# Designing a minibinder for mycothiol acetyltransferase

A tryptophan on an acidic helix marks this site on a bacterial mycothiol acetyltransferase, with more tryptophans on nearby strands. A 76-residue helical minibinder is modelled against it. All structures and binding changes here come from prediction, not measurement.

Target: MDKAAATTEPPFVIRVGRRDDLSQLVEVYRSGYEGLEEYAETDDDDIRDYLNWLYEGDPNGFWVAEANGELIGFVSVHSDWWDRRYQRRTAEIHELVVRKDWQSRGVGRALMMAALDYARAQGDDYASLWVGEGNTKAREWYRRLGFEEVGKGWGIWVRMVKKLRDNL

Starting binder: MSRSRVLRLLERALEFFESRIDRSRDNRRAERDYNFARRKVSRFLRRARENEDMNESELRSMFFKVIRYIAFFIFD

Modelled complex:
Amino acid sequence: MDKAAATTEPPFVIRVGRRDDLSQLVEVYRSGYEGLEEYAETDDDDIRDYLNWLYEGDPNGFWVAEANGELIGFVSVHSDWWDRRYQRRTAEIHELVVRKDWQSRGVGRALMMAALDYARAQGDDYASLWVGEGNTKAREWYRRLGFEEVGKGWGIWVRMVKKLRDNL
Amino acid sequence: MSRSRVLRLLERALEFFESRIDRSRDNRRAERDYNFARRKVSRFLRRARENEDMNESELRSMFFKVIRYIAFFIFD
């Protein structure tokens, strides 16, 4: 089964993030990890420090989804990331988070497409991510997007990698 | 995983990151990443040391939250 049929026109927009967005994203992060807290930071200071590190590592790889003046999701990509486990450069997708009330409405797909387009524009050959081993819905979803689980995981984490250029 | 093993592992990680920061002054990206990892480990160590009642399940949970970031930089 190939790509799913196109969704209806979305009531949200995707844009490059700004430093000013980060304070609002603390609650977006917490909302998106509801029920998955074992895979997430839960302390406000830890979340803020993490969001700052994500943004500052590659500001042009930080994208947000916005609806009705509110932020409803984000994705963080660090281009030209060194994957020590597989000894290669990747676009590391550190986070893909959608506010709970906006999940399953195309937001995650739109954010991921922005991340992958950015990675390709940077010349990255691979995209990679960690996903919680118990987050079976996300693991299946990433597989449908062409990510494959690789090697041994690490603790509660599964490593997934996608080729950004194929036909070789 | 026992409390003492977790603490020793994280203490070793802290030493590793501090050494890497010192040797990465010419590489701002690497220095930022190692400092982030150091902060994560340091905060966890402080919390674990201050709460000796934390059971092995809680320690394991916190450890694996932190280790994802450590794995980017230590694991080969």

Each variant is compared with its parent, the best design so far.

## 1. F64L+F72Y

How does F64L+F72Y change binding? Predicted binding stays about level. Binder Leu64 keeps target Ile156 and Trp157 but loses Gly155, while the binder's new Tyr72 hydroxyl hydrogen-bonds to target Glu92 and His94. The changes may offset each other.

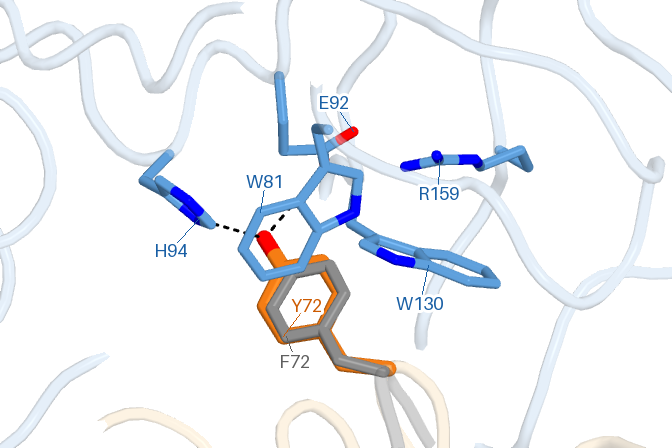
F72Y near target Trp81, Glu92, His94 and Trp130, with the old side chain gray, the new orange and the target blue. These views use one predicted model apiece and draw its polar contacts as dashes; the discussion ignores those that don't recur across predictions.

## 2. R29Y+R47Y

True or false: R29Y+R47Y strengthens binding. False; predicted binding gets much weaker. Binder Arg29 loses its hydrogen bonds to the target backbone at Ser79 and Asp80, and binder Arg47 its salt bridges to target Asp43 and Asp46. Neither tyrosine finds a lasting partner.

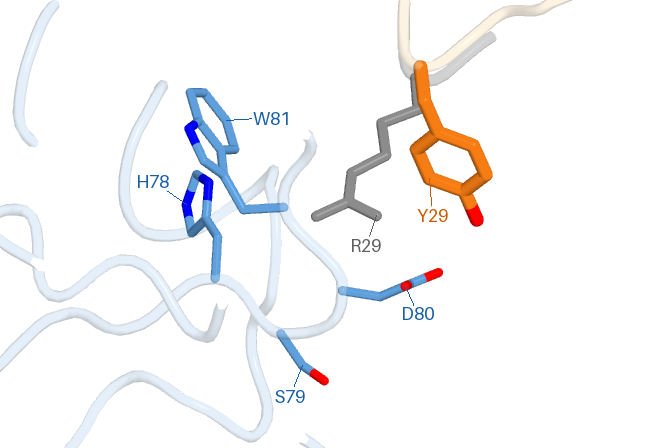
R29Y near target Ser79 and Asp80.

## 3. R43A+A71Q

Does R43A+A71Q improve or spoil binding? Neither, by prediction. Binder position 43 gives up its salt bridge to target Asp46. Binder Gln71 reaches target Trp130 and Trp157 and hydrogen-bonds to Trp154's backbone, perhaps compensating.

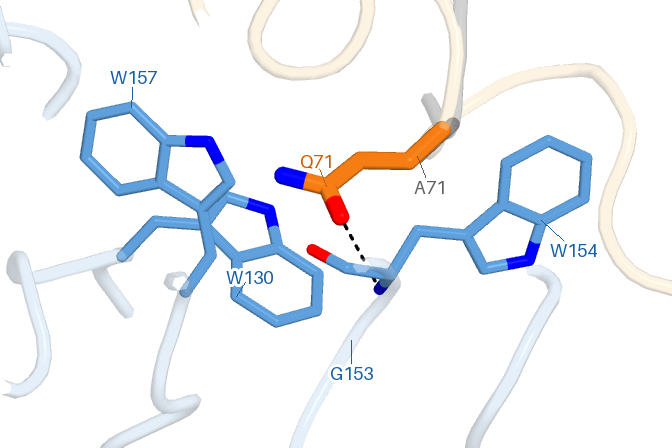
A71Q among target Trp130, Trp154 and Trp157.

## 4. R29A+R47Q

What does R29A+R47Q do to binding? It erodes predicted binding. The same arginine contacts vanish, although binder Lys40 gains salt bridges to target Asp46 and Asp49. Since smaller replacements also suffer, at least one arginine probably matters on this acidic surface.

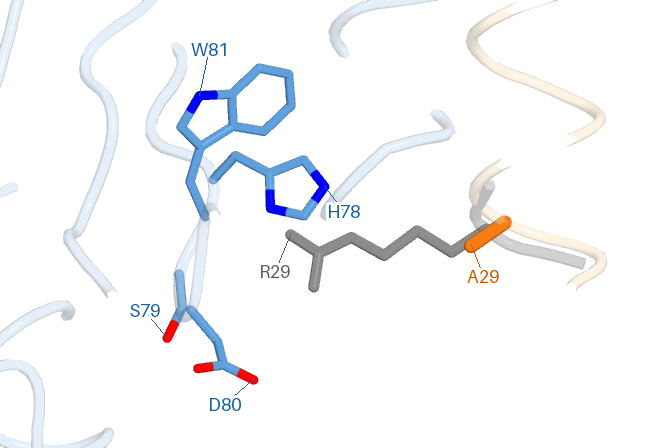
R29A near target Ser79 and Asp80.

## 5. D33N+K40M

True or false: D33N+K40M tightens binding. True, predicted binding improves, and this variant becomes the parent. Binder Asn33 keeps the hydrogen bond to target Trp53 while shedding a negative charge near an acidic helix. Binder Met40 trades a salt bridge with target Glu41 for packing against Glu41, Asp46 and Asp49. Either change could be responsible.

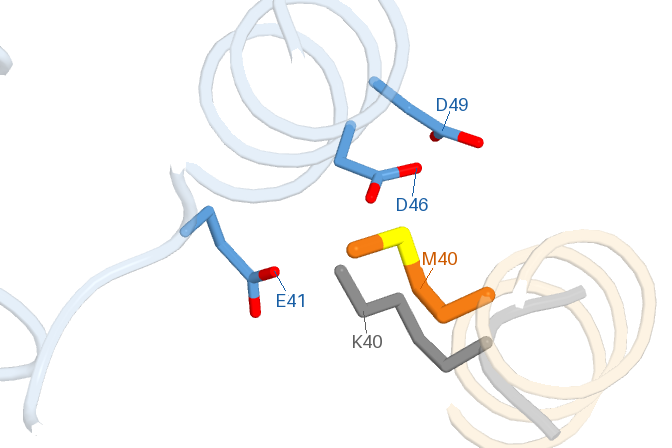
K40M beside target Glu41, Asp46 and Asp49.

## 6. S61Q+A71L

Will S61Q+A71L help or hurt? It is expected to do neither. Binder Gln61 newly touches target Glu38, and binder Leu71 meets target Trp130 and Trp154, as alanine already does. The extra bulk brings no evident benefit.

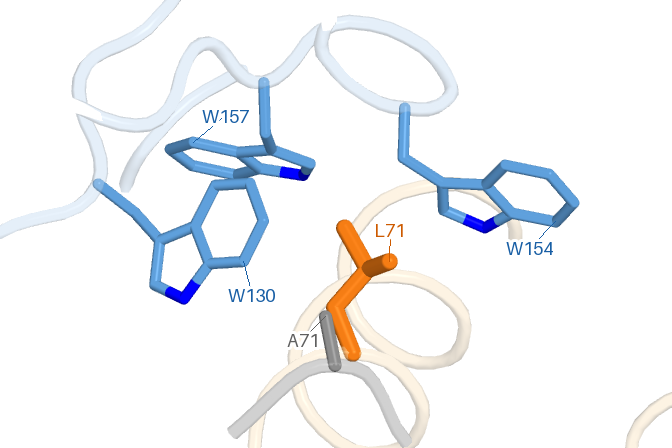
A71L beside target Trp130, Trp154 and Trp157.

## 7. R68A+D76N

How does R68A+D76N affect binding? Predicted binding falls sharply. Binder position 68 still touches target Trp157, while the binder's last residue moves from grazing target Arg85 to resting against Trp130. These contacts explain little; lost bulk at 68 or lost charge at 76 may matter.

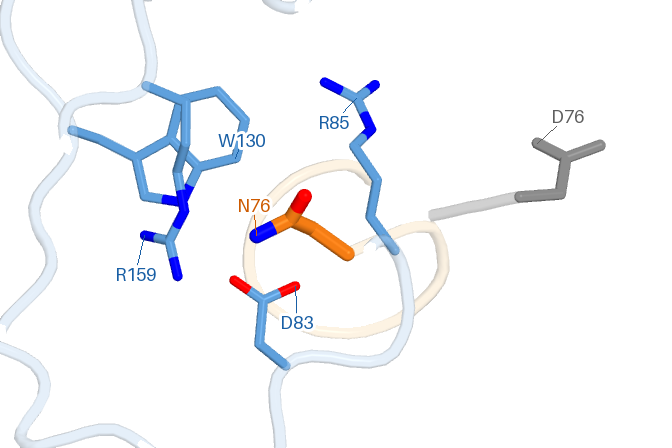
D76N near target Arg85 and Trp130, with the old binder laid onto the new pose.

## 8. F72H+F73M

True or false: F72H+F73M strengthens binding. False; computed binding is far weaker. Binder His72 only skims target Trp130, where phenylalanine nestles, and binder Met73 leaves target Trp53 for Trp82. The binder repositions, perhaps because polar histidine suits this aromatic patch poorly.

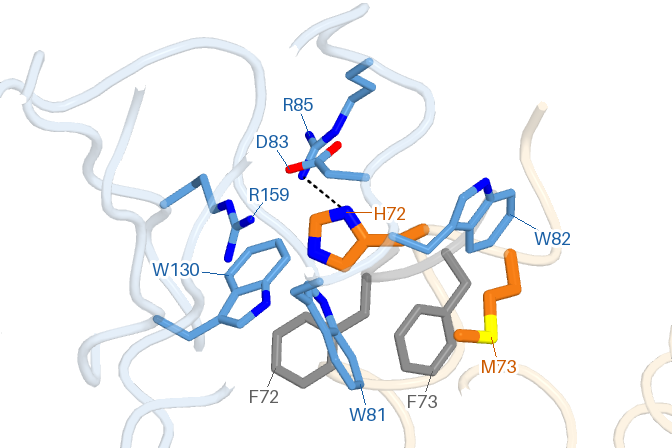
F72H+F73M near target Trp81, Trp82 and Trp130, with the old binder laid onto the new pose.

## 9. R47N+I67M

Does R47N+I67M improve or spoil binding? It spoils predicted binding badly. Binder Asn47, short and neutral, loses the salt bridges to target Asp43 and Asp46. Binder Met67 stays against target Trp154 but drops a backbone hydrogen bond. Suspicion again falls on losing Arg47, though it never changes alone.

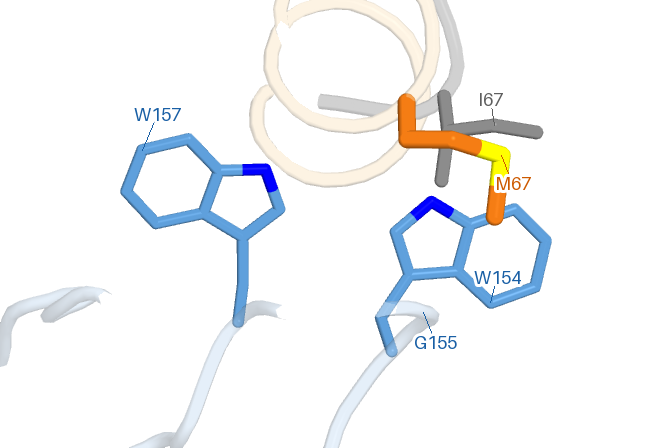
I67M beside target Trp154 and Trp157.

## 10. K65R+F72L

What does K65R+F72L do to binding? It boosts predicted binding, and both mutations are carried forward. Binder Arg65 keeps the salt bridge to target Glu41, moves its backbone hydrogen bond from Ala40 to Tyr39, and leans against Ala40. Binder Leu72 touches target Trp81, Glu92 and His94 as well as Trp130, suggesting that this patch needs no aromatic ring.

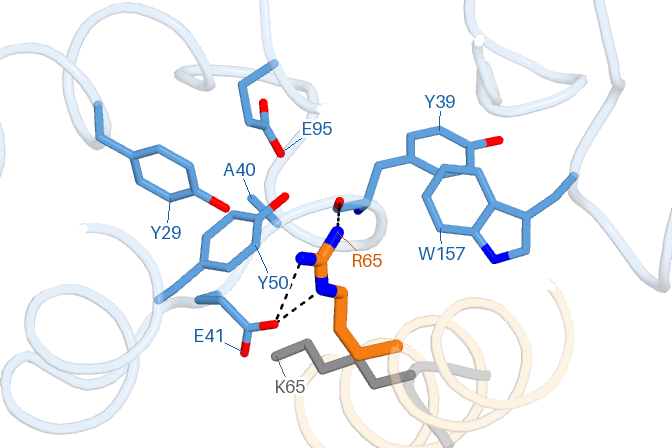
K65R near target Tyr39, Ala40 and Glu41.

## 11. R43V+F73H

True or false: R43V+F73H tightens binding. False; modelled binding weakens greatly. Binder position 43 loses salt bridges to target Asp46 and Asp49, binder His73 abandons target Trp53 and Trp81 for Trp82, and the binder settles differently. Alanine at 43 is tolerated in variant 3, so histidine may be the larger problem.

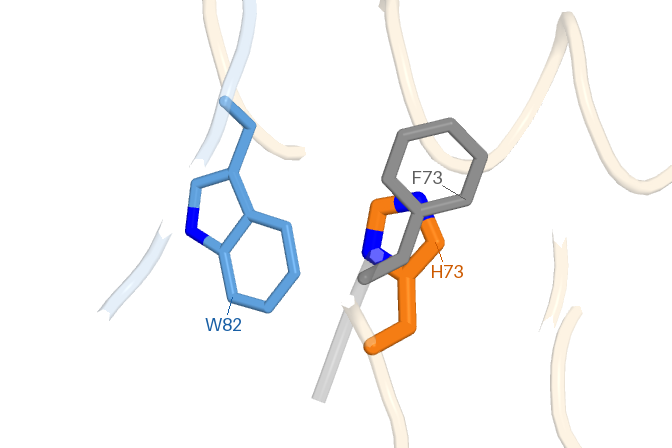
F73H beside target Trp82, with the old binder laid onto the new pose.

## 12. F64A+R65N

Will F64A+R65N help or hurt? It is predicted to hurt severely. Binder Ala64 keeps target Ile156 and Trp157 but loses Glu38 and Tyr39. Binder Asn65 forfeits the Glu41 salt bridge and Tyr39 hydrogen bond, and the binder moves. Both side chains seem too short to grip this stretch of the target.

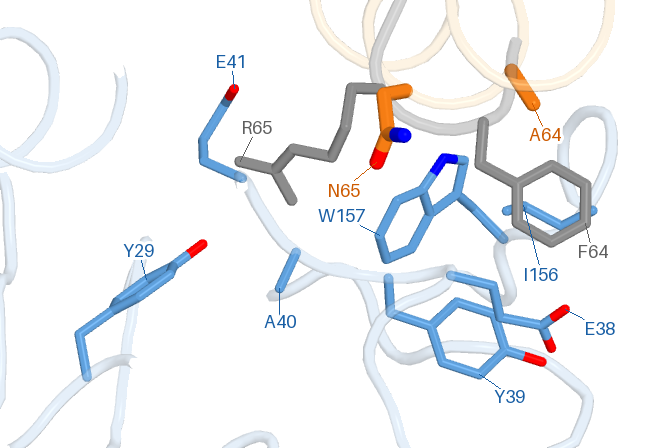
F64A+R65N near target Glu38, Tyr39, Glu41 and Ile156.

## 13. R32I+F73M

How does R32I+F73M change binding? It leaves predicted binding roughly as is. Binder Ile32 loses the salt bridge to target Glu56 and only brushes Trp53, while binder Met73 keeps target Trp53 but releases Trp81. Tolerance of methionine here points toward His72 as variant 8's problem.

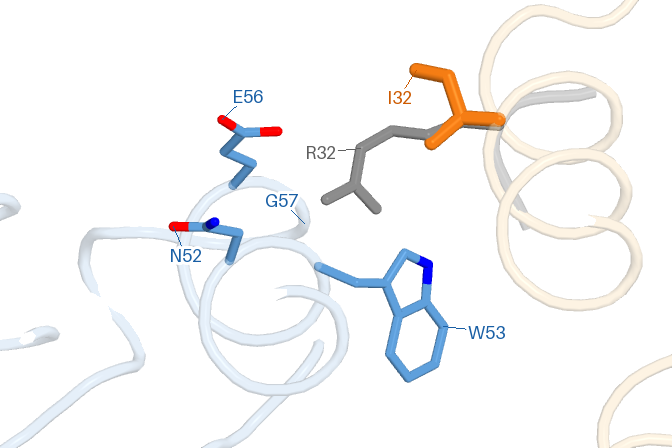
R32I near target Trp53 and Glu56.

## 14. R68L+A71L

True or false: R68L+A71L strengthens binding. True, predicted binding improves, making this the parent. Binder position 68 gives up polar bonds to target His94 and Glu95, and its leucine lies against Trp130 and Trp157. Binder Leu71 joins it on those rings and reaches target Gly153. Variant 6 shows no gain with A71L, so Leu68 or the pairing probably helps by covering hydrophobic surface.

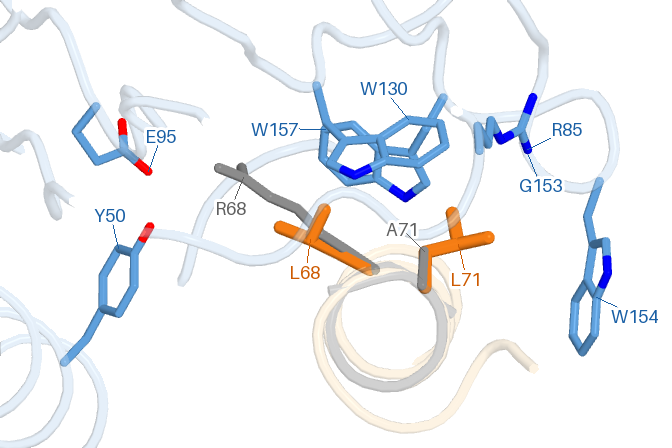
R68L+A71L near target Trp130, Gly153 and Trp157.

## 15. N55T+F64Y

Does N55T+F64Y improve or spoil binding? The prediction suggests neither. Binder loop position 55 stays clear of the target, and binder Tyr64 repeats phenylalanine's contacts with target Glu38, Tyr39, Ile156 and Trp157. Its hydroxyl finds no partner.

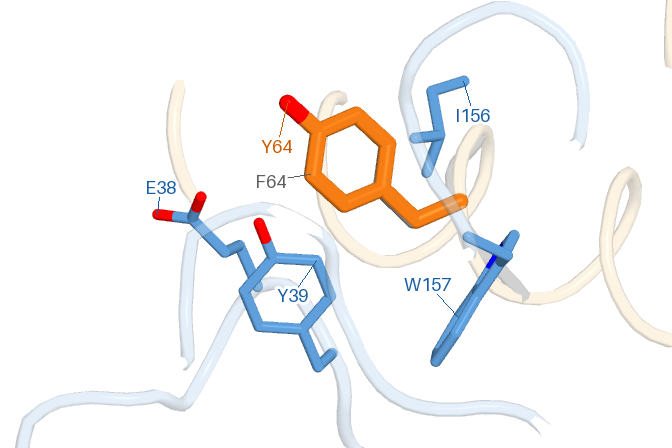
F64Y beside target Glu38, Tyr39, Ile156 and Trp157.

## 16. R65K+I67M

What does R65K+I67M do to binding? It erodes predicted binding. Binder Lys65 keeps the salt bridge to target Glu41 but loses hydrogen bonds to Tyr39 and Tyr50, which arginine's broader tip can plausibly span. Binder Met67 keeps target Trp154 but loses Trp157, so it may share the blame.

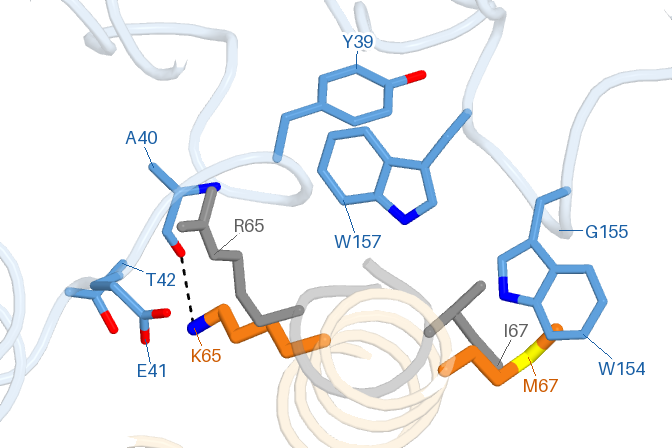
R65K+I67M near target Tyr39, Glu41, Trp154 and Trp157.

## 17. M40I+D76N

True or false: M40I+D76N tightens binding. False; predicted binding gets much weaker. Binder Ile40, shorter and branched, loses target Glu41, Asp46 and Asp49. Binder Asn76 leaves the edge of target Arg84 for Trp81 and Trp130, and the binder sits differently. D76N also accompanies variant 7's drop, so either mutation may be responsible.

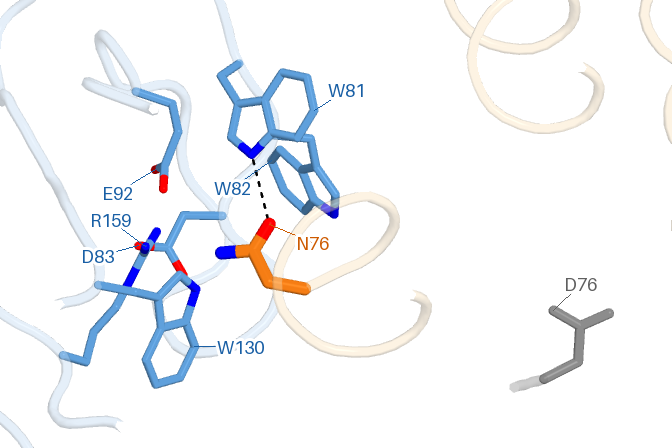
D76N near target Trp81 and Trp130, with the old binder laid onto the new pose.

## What this target wants

Variant 14 is the best design, carrying D33N+K40M+K65R+R68L+A71L+F72L. Its predicted binding is far better than the starting binder's, with a confidently modelled interface.

Final binder: MSRSRVLRLLERALEFFESRIDRSRDNRRAERNYNFARRMVSRFLRRARENEDMNESELRSMFFRVILYILLFIFD

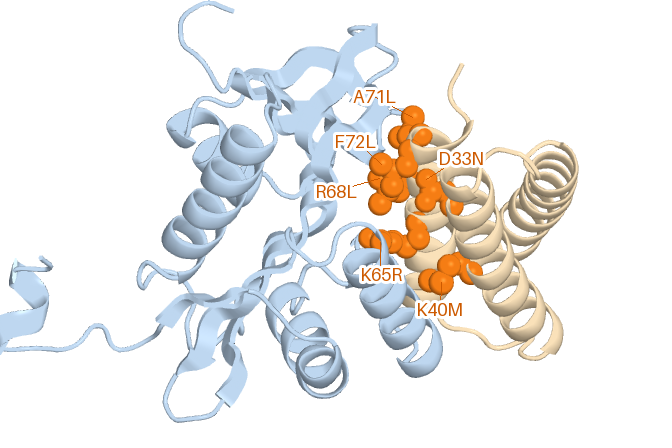
The final complex, with the target pale blue, the binder pale orange and the changed side chains as orange spheres.

On the binder's second helix, the predictions favor keeping Arg47 against target Asp43 and Asp46, and Arg29 against Asp80. They also favor pairing neutral Asn33, beside target Trp53, with flexible Met40 along the acidic surface. Binder Phe36 also lies against Trp53 but is untested.

On the third helix, they favor arginine at 65 for target Tyr39, Glu41 and Tyr50, and a sizeable hydrophobic residue at 64 for Ile156. Leucines at 68, 71 and 72 suit the patch around target Trp130 and Trp157, while phenylalanine or methionine at 73 covers Trp53.

The predictions disfavor variants that remove Arg47, put histidine at 72 or 73, shorten 64 and 65 together, or carry I67M or D76N. Because the mutations come in pairs, each single-position preference remains an inference.